# Tuning a minibinder against Tdi1

The target was the T6SS immunity protein Tdi1 C-terminal domain-containing protein from Flavobacteriaceae, possibly just one domain of it.

Target sequence: MSILKLPIQFNGLKGVYLGNSIVSFEKLLRDEYEQGNVVFQLDEHFLIVIFMDSIIIKINLLYNKIAQISFYNKFLGKIKNIGIGSTLREFMDAYPTAQYDDDENFFYIPNSIYENMAFFFEAPYSFELDNKLEEITINDSSLLIICRNSNVGNVSDVC

Starting binder: FSKRKAKNVEDRTEIIVEGLEELDLTPRELEKGKRMAVKLAKLFGPNANAAFIVSIIQQLLAQQ

Predicted complex (target, then binder):
């Protein structure tokens, strides 16, 4: 099955999970790279892996752990029948306790196993029920924190 | 370089660096590539495919 069709789970995809190392899917990654389907980016804190302009995997270099997975563009997988292109109406029906984060402009589902997921719709602030879901991001916030305070020293097991 | 089995991350890094040295890189590019090799060898582990990691580094270097 194409990786673009895999069901979305609260913590990732089959074989690609938050908190795991990239080693667990190296062969898949290498095979897709050889087909021209993968682009890499590297910054000080993360390796960024982009599959077919539809999945982004962000790996924390300090802990060697997957910190974030985003789904967008041509991704076809779903969670509770919600996926890229679902309407806001469909989303709210599936997740009636969802709320909106005014600061970051996404919907989230508090007090649930899905609380680490962010749902980004087109035309933020409009709240039209026909607005389409453009991106789903799943993260481990503890792995996205970047230590910038030099006064803490060079020990990286905190912050 | 990809056929040699590494016992640890340091040995893997050396194999990757040998691959980079076969490329037509400027001294500055090679220095950057070696630093990337250290990071990526830790990430992928001692059994990772070295030719694959060299290819990743080539792509990253091309991005400037």

All structures and outcomes here are computed predictions, untested by experiment.

## The binder's second and third helices and their connecting loop

The first trial mutated Met36 to Tyr and Ile56 to Tyr, and came out behind in the prediction. Met36, in helix 2, had rested against target Leu42, and Ile56, in helix 3, against target Phe40. The variant could not be placed reliably. Either ring may have been too bulky, but their effects could not be separated.

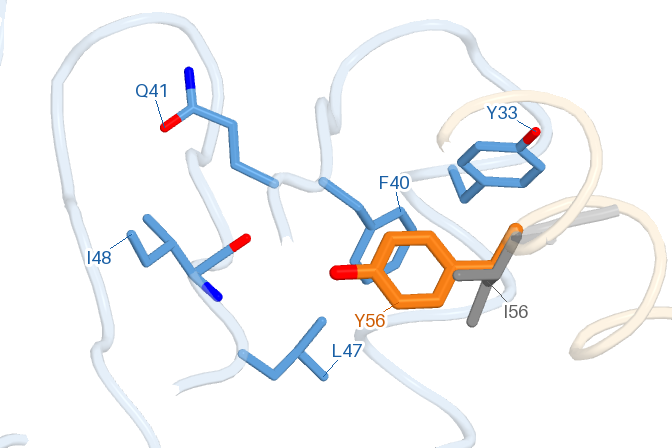
Ile56 to Tyr, overlaid on the earlier pose near target Phe40 and Leu47, with the old side chain gray, the new one orange and target residues blue. These views use one predicted model apiece and draw its polar contacts as dashes; the discussion ignores those that don't recur across predictions.

Trial 2 changed the loop residue Phe44 to Leu, and predicted binding was reduced. The ring had touched target Ile22, Glu26 and Leu29. With leucine, the model found no convincing arrangement, leaving the cause unclear.

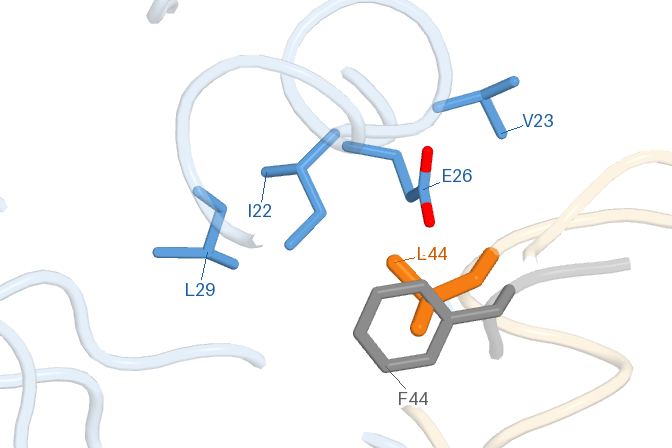
Phe44 to Leu beside target Ile22, Val23, Glu26 and Leu29.

Trial 3 combined Phe52 to Tyr with Gln59 to Ala, giving a poorer predicted binder. The new ring kept target Arg30 and Tyr33 but traded hydrophobic Leu29 and Phe40 for Glu26. Alanine only grazed target Tyr33, where glutamine had touched Val39 and hydrogen-bonded to the Phe40 backbone. Binder Leu43 also lost target Leu47. Either mutation could have been responsible.

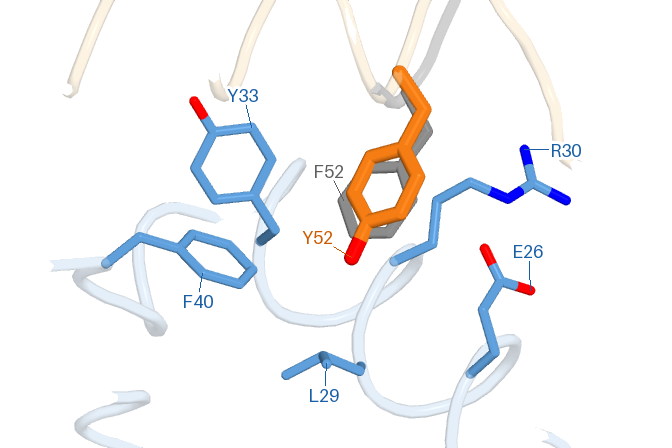
Phe52 to Tyr among target Glu26, Leu29, Arg30, Tyr33 and Phe40.

With Phe44 to His and Leu60 to Val in trial 4, the modelled interface deteriorated. No dependable pose emerged. Histidine is more polar than the ring it replaced, and valine may have been too short for target Phe40, Gln41 and Leu42, which leucine had covered. Neither was tested alone.

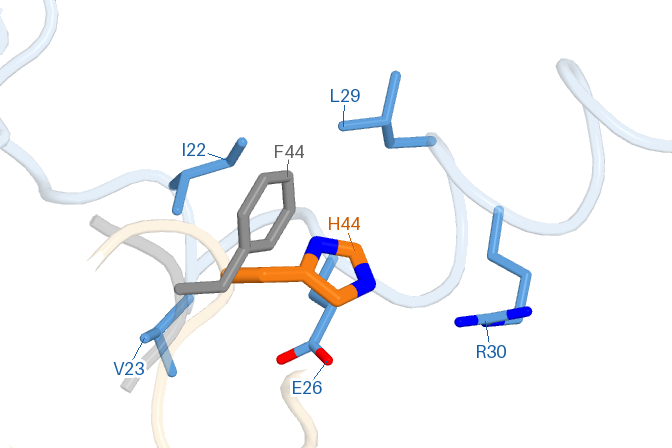
Phe44 to His near target Ile22, Glu26 and Leu29.

Trial 5, Ile56 to Leu, came out behind in the prediction. Both isomers touched target Phe40, so the contacts did not explain the result. Isoleucine's branching may simply have fitted that ring better.

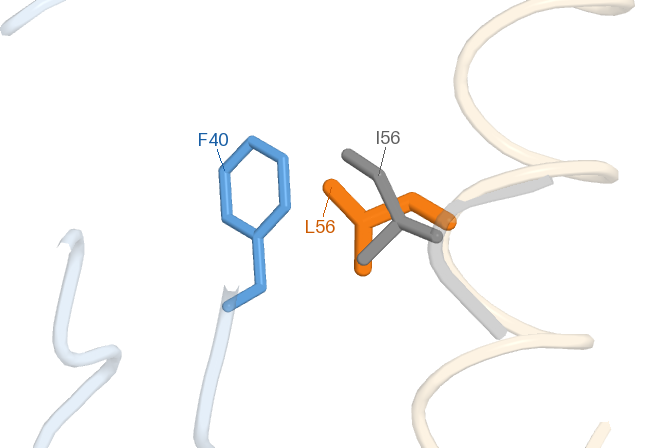
Ile56 to Leu against target Phe40.

Trial 6 mutated Ala48 to Gly in the loop, and predicted binding improved. Both residues merely brushed target Glu26. The backbone hydrogen bond to target Asn64 passed from binder Lys42 to Leu43, and binder Phe44 left target Leu29. Glycine permits backbone angles that other residues resist, so it may have let the loop settle. This variant became the incumbent, the design on which further mutations were made.

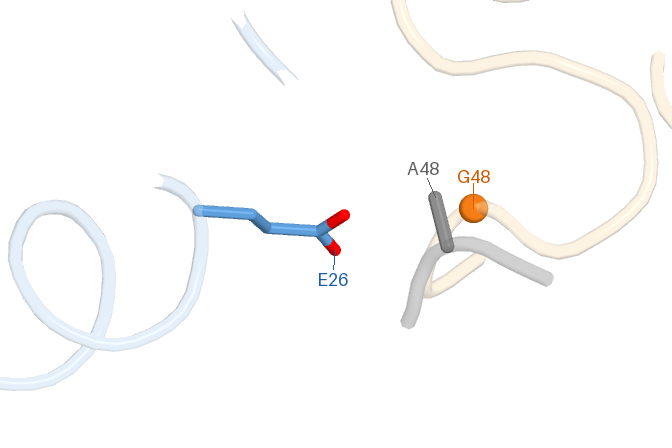
Ala48 to Gly near target Glu26.

Pairing Leu40 to Tyr with Ile56 to Leu, trial 7 fell far behind the incumbent in the prediction. The leucine at binder position 40, in helix 2, had met target Leu47, and the variant had no trustworthy pose. Tyrosine may have crowded that spot, although Ile56 to Leu had already been unfavorable by itself.

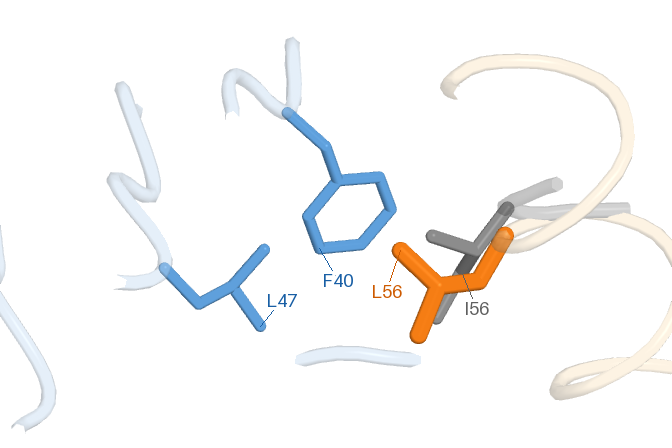
Ile56 to Leu with target Phe40 and Leu47.

Phe44 to Ile, in trial 8, made a poorer predicted binder. Isoleucine kept target Glu26 but lost Ile22. Along helix 2, binder Lys39 gained a hydrogen bond to the target Glu44 backbone, binder Leu40 reached target Leu61, and the bond to target Asn64 returned to Lys42. However, binder Met36 lost target Leu42 and binder Leu43 lost target Ile59, which perhaps outweighed the gains.

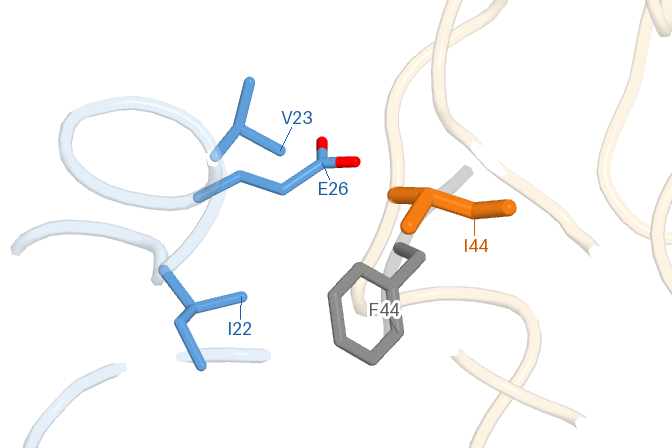
Phe44 to Ile beside target Ile22, Val23 and Glu26.

## Binder position 43 and the face of helix 3

Trial 9 changed Leu43 to Met, and the modelled interface deteriorated sharply. Like leucine, methionine sat among target Ile22, Leu47, Ile59, Leu61 and Asn64, and its backbone still bonded to Asn64. Only binder Met36's contact with target Leu42 disappeared, which hardly explained so large a drop. A flexible, unbranched chain may have filled this hydrophobic pocket less well.

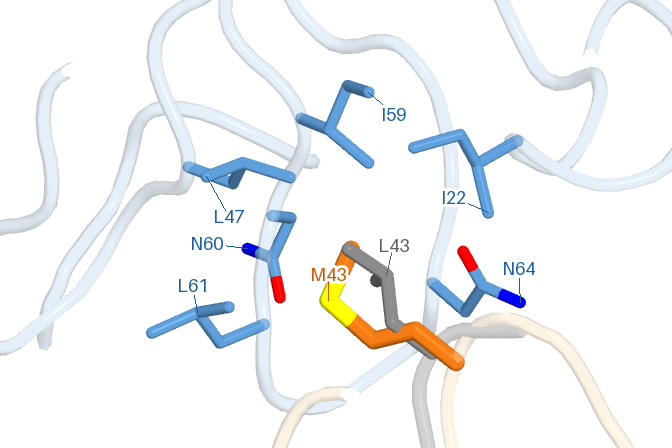
Leu43 to Met among target Ile22, Leu47, Ile59, Leu61 and Asn64.

In trial 10, Gln59 to Leu greatly reduced predicted binding. In the incumbent, glutamine had hydrogen-bonded to the target backbone at Val38 and Phe40, whereas leucine could only lean against Phe40. The binder gained contact with target Glu26 and Arg30, but helix 2 lost target Leu47 and Ile59. The target's strand apparently needed a polar partner here.

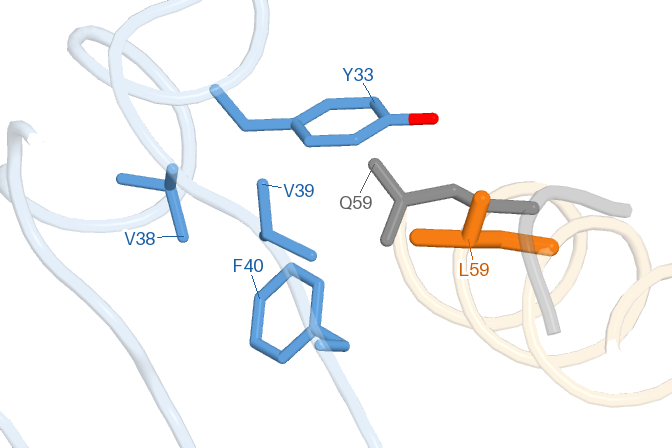
Gln59 to Leu near target Tyr33, Val38, Val39 and Phe40.

Trial 11 joined Met36 to Leu with Ile56 to Thr and was a much poorer predicted binder. The model could not position it with confidence. Threonine offered a smaller, more polar partner for target Phe40, and leucine had less reach toward target Leu42, but neither could be blamed individually.

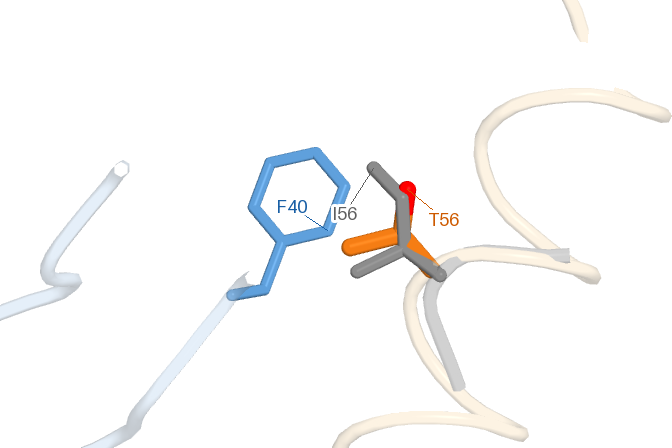
Ile56 to Thr beside target Phe40.

The loop mutation Asn49 to Ser, in trial 12, left predicted binding essentially unchanged. Serine only skimmed target Glu26 and Arg30, the backbone hydrogen bond to Glu26 vanished, and binder Phe52 lost target Phe40. Those contacts seemed dispensable in this setting, but the incumbent kept Asn49.

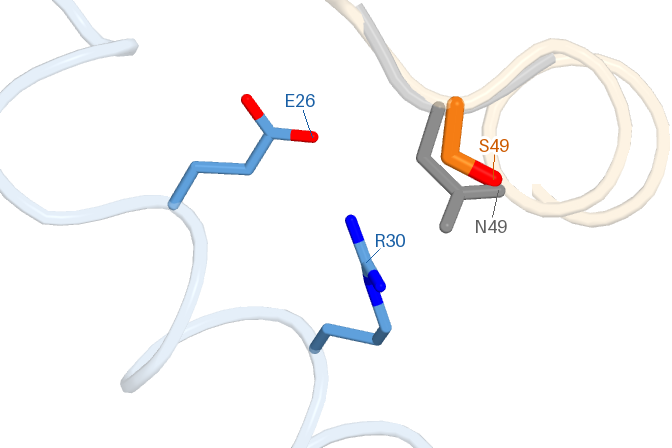
Asn49 to Ser near target Glu26 and Arg30.

Trial 13, Leu43 to Trp, came out far behind in the prediction. No credible pose remained, probably because the pocket around target Ile22, Leu47 and Ile59 could not accommodate an indole ring.

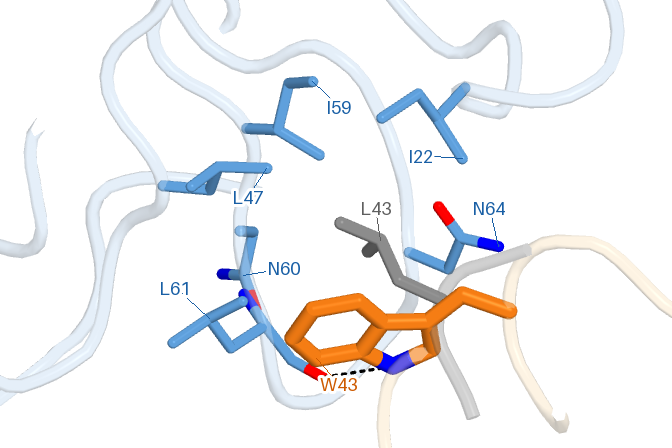
Leu43 to Trp with target Ile22, Leu47, Ile59, Leu61 and Asn64.

When trial 14 mutated Leu43 to Lys, predicted binding was greatly reduced. The placement was again uncertain. Burying a charge among hydrophobic side chains is costly, and together with methionine and tryptophan, this suggested that the pocket selected for both shape and nonpolar character.

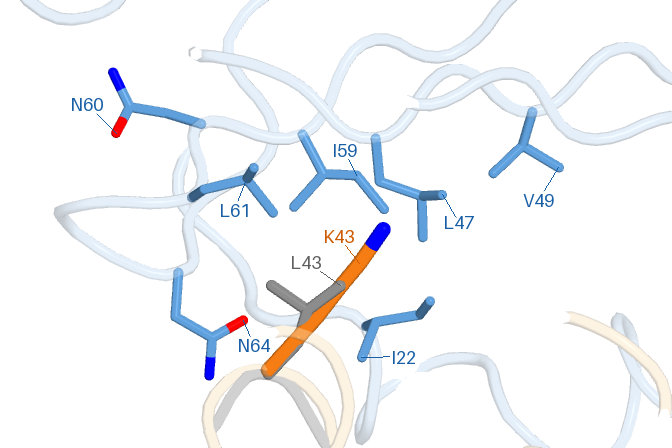
Leu43 to Lys, overlaid on the earlier pose among target Ile22, Leu47, Val49, Ile59 and Leu61.

Trial 15 changed Phe52 to Asp, and the modelled interface deteriorated severely. The ring had spanned target Leu29, Arg30, Tyr33 and Phe40, and the variant yielded no reliable complex. A short carboxylate presumably could not cover this largely hydrophobic surface, even with Arg30 available as a charge partner.

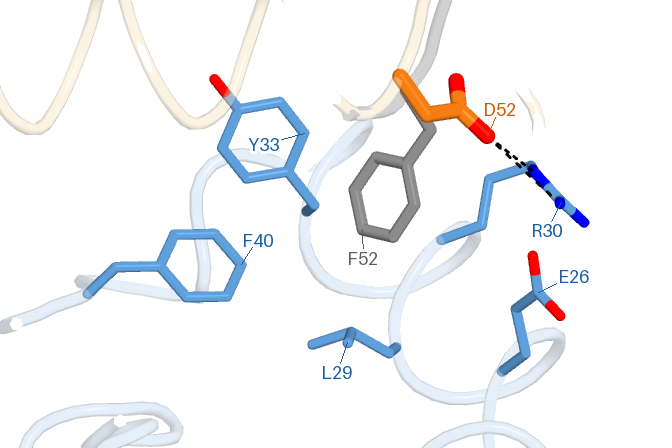
Phe52 to Asp among target Glu26, Leu29, Arg30, Tyr33 and Phe40.

## The binder's loop and first two helices

Trial 16 made Phe44 to Leu on the Gly48 incumbent and produced a much better predicted binder. Leucine kept target Glu26 and released Ile22. Binder Lys39 bonded to the target Glu44 backbone, and binder Leu40 and Lys42 took over from Leu43 at target Leu61 and Asn64, respectively. Isoleucine had caused a similar shift, but leucine preserved helix 2's contacts with target Leu42 and Ile59, a possible reason for its advantage.

The same mutation had been unfavorable with Ala48, so its benefit depended on Gly48, perhaps through loop flexibility. This variant became the incumbent.

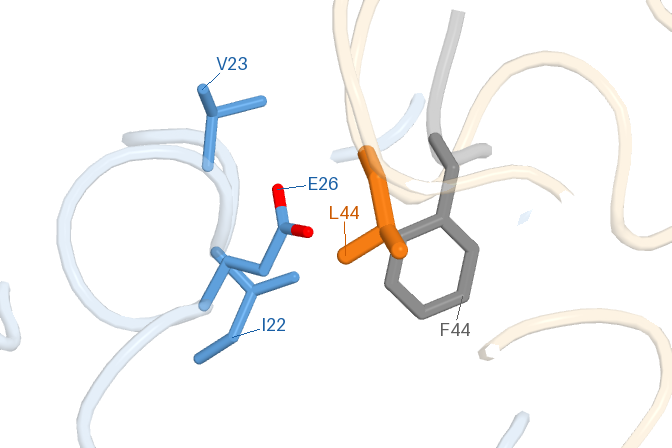
Phe44 to Leu beside target Ile22, Val23 and Glu26.

Gly48 to Lys, in trial 17, came out behind in the prediction. Glycine had lightly touched target Glu26, but lysine made no lasting contact despite its complementary charge. Binder Asn49 also lost its backbone bond to Glu26. As with alanine, a side chain here may have constrained the loop.

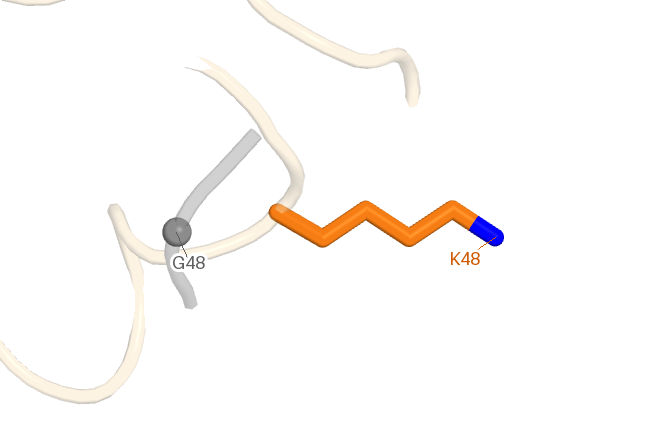
Gly48 to Lys, with the old binder overlaid on the new pose and no target residue close enough to draw.

Trial 18 mutated Lys39 to Ile, and predicted binding was reduced. Isoleucine touched target Leu61 but could not replace lysine's hydrogen bond to the target Glu44 backbone. As at binder position 59, a nonpolar contact seemed a poor exchange for a backbone partner.

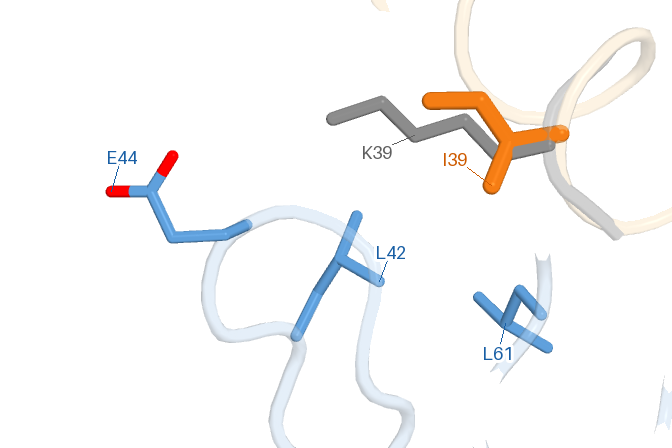
Lys39 to Ile near target Leu42, Glu44 and Leu61.

In trial 19, Asp11 to Glu and Arg12 to Met together improved predicted binding. Neither helix 1 position touched the target consistently before or after, so contacts gave no explanation. Glutamate favors helices more than aspartate does and may have steadied the fold, but neither mutation was isolated. Both were kept.

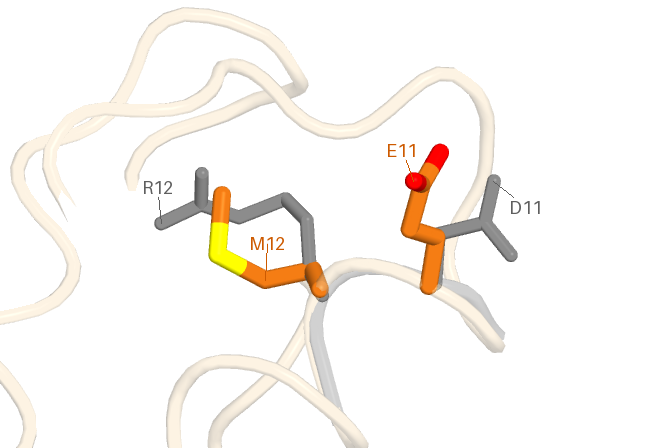
Asp11 to Glu and Arg12 to Met, with no target residue close enough to draw.

## What the target wants from a binder

The best design carried Asp11 to Glu, Arg12 to Met, Phe44 to Leu and Ala48 to Gly. It came out far ahead of the starting binder in the prediction, with a confidently modelled interface.

Final binder: FSKRKAKNVEEMTEIIVEGLEELDLTPRELEKGKRMAVKLAKLLGPNGNAAFIVSIIQQLLAQQ

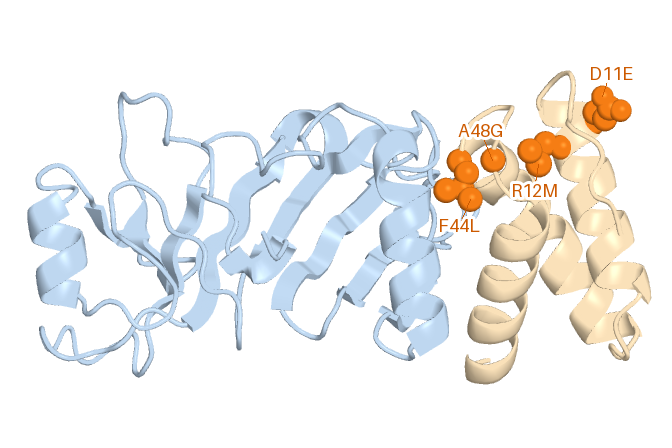
The final complex, with the target pale blue, the binder pale orange and side chains that differ from the start as orange spheres.

The predictions favored closely fitted hydrophobic side chains: binder Leu43 against target Ile22, Leu47 and Ile59, binder Phe52 across target Leu29, Arg30, Tyr33 and Phe40, and binder Ile56 against target Phe40. Binder Met36, Leu40 and Leu60 extended this surface, though they were only mutated in pairs with other positions.

They also favored polar side chains able to reach the target's backbone, with binder Lys39 at target Glu44 and binder Gln59 at target Phe40, where Gln63 bonded too. In the binder's loop, they preferred Leu44 only when Gly48 accompanied it, and tolerated serine at 49.

They disfavored charge at binder positions 43 and 52, a bulky or flexible replacement for Leu43, a side chain at 48, and hydrophobic residues in place of the hydrogen-bonding Lys39 and Gln59.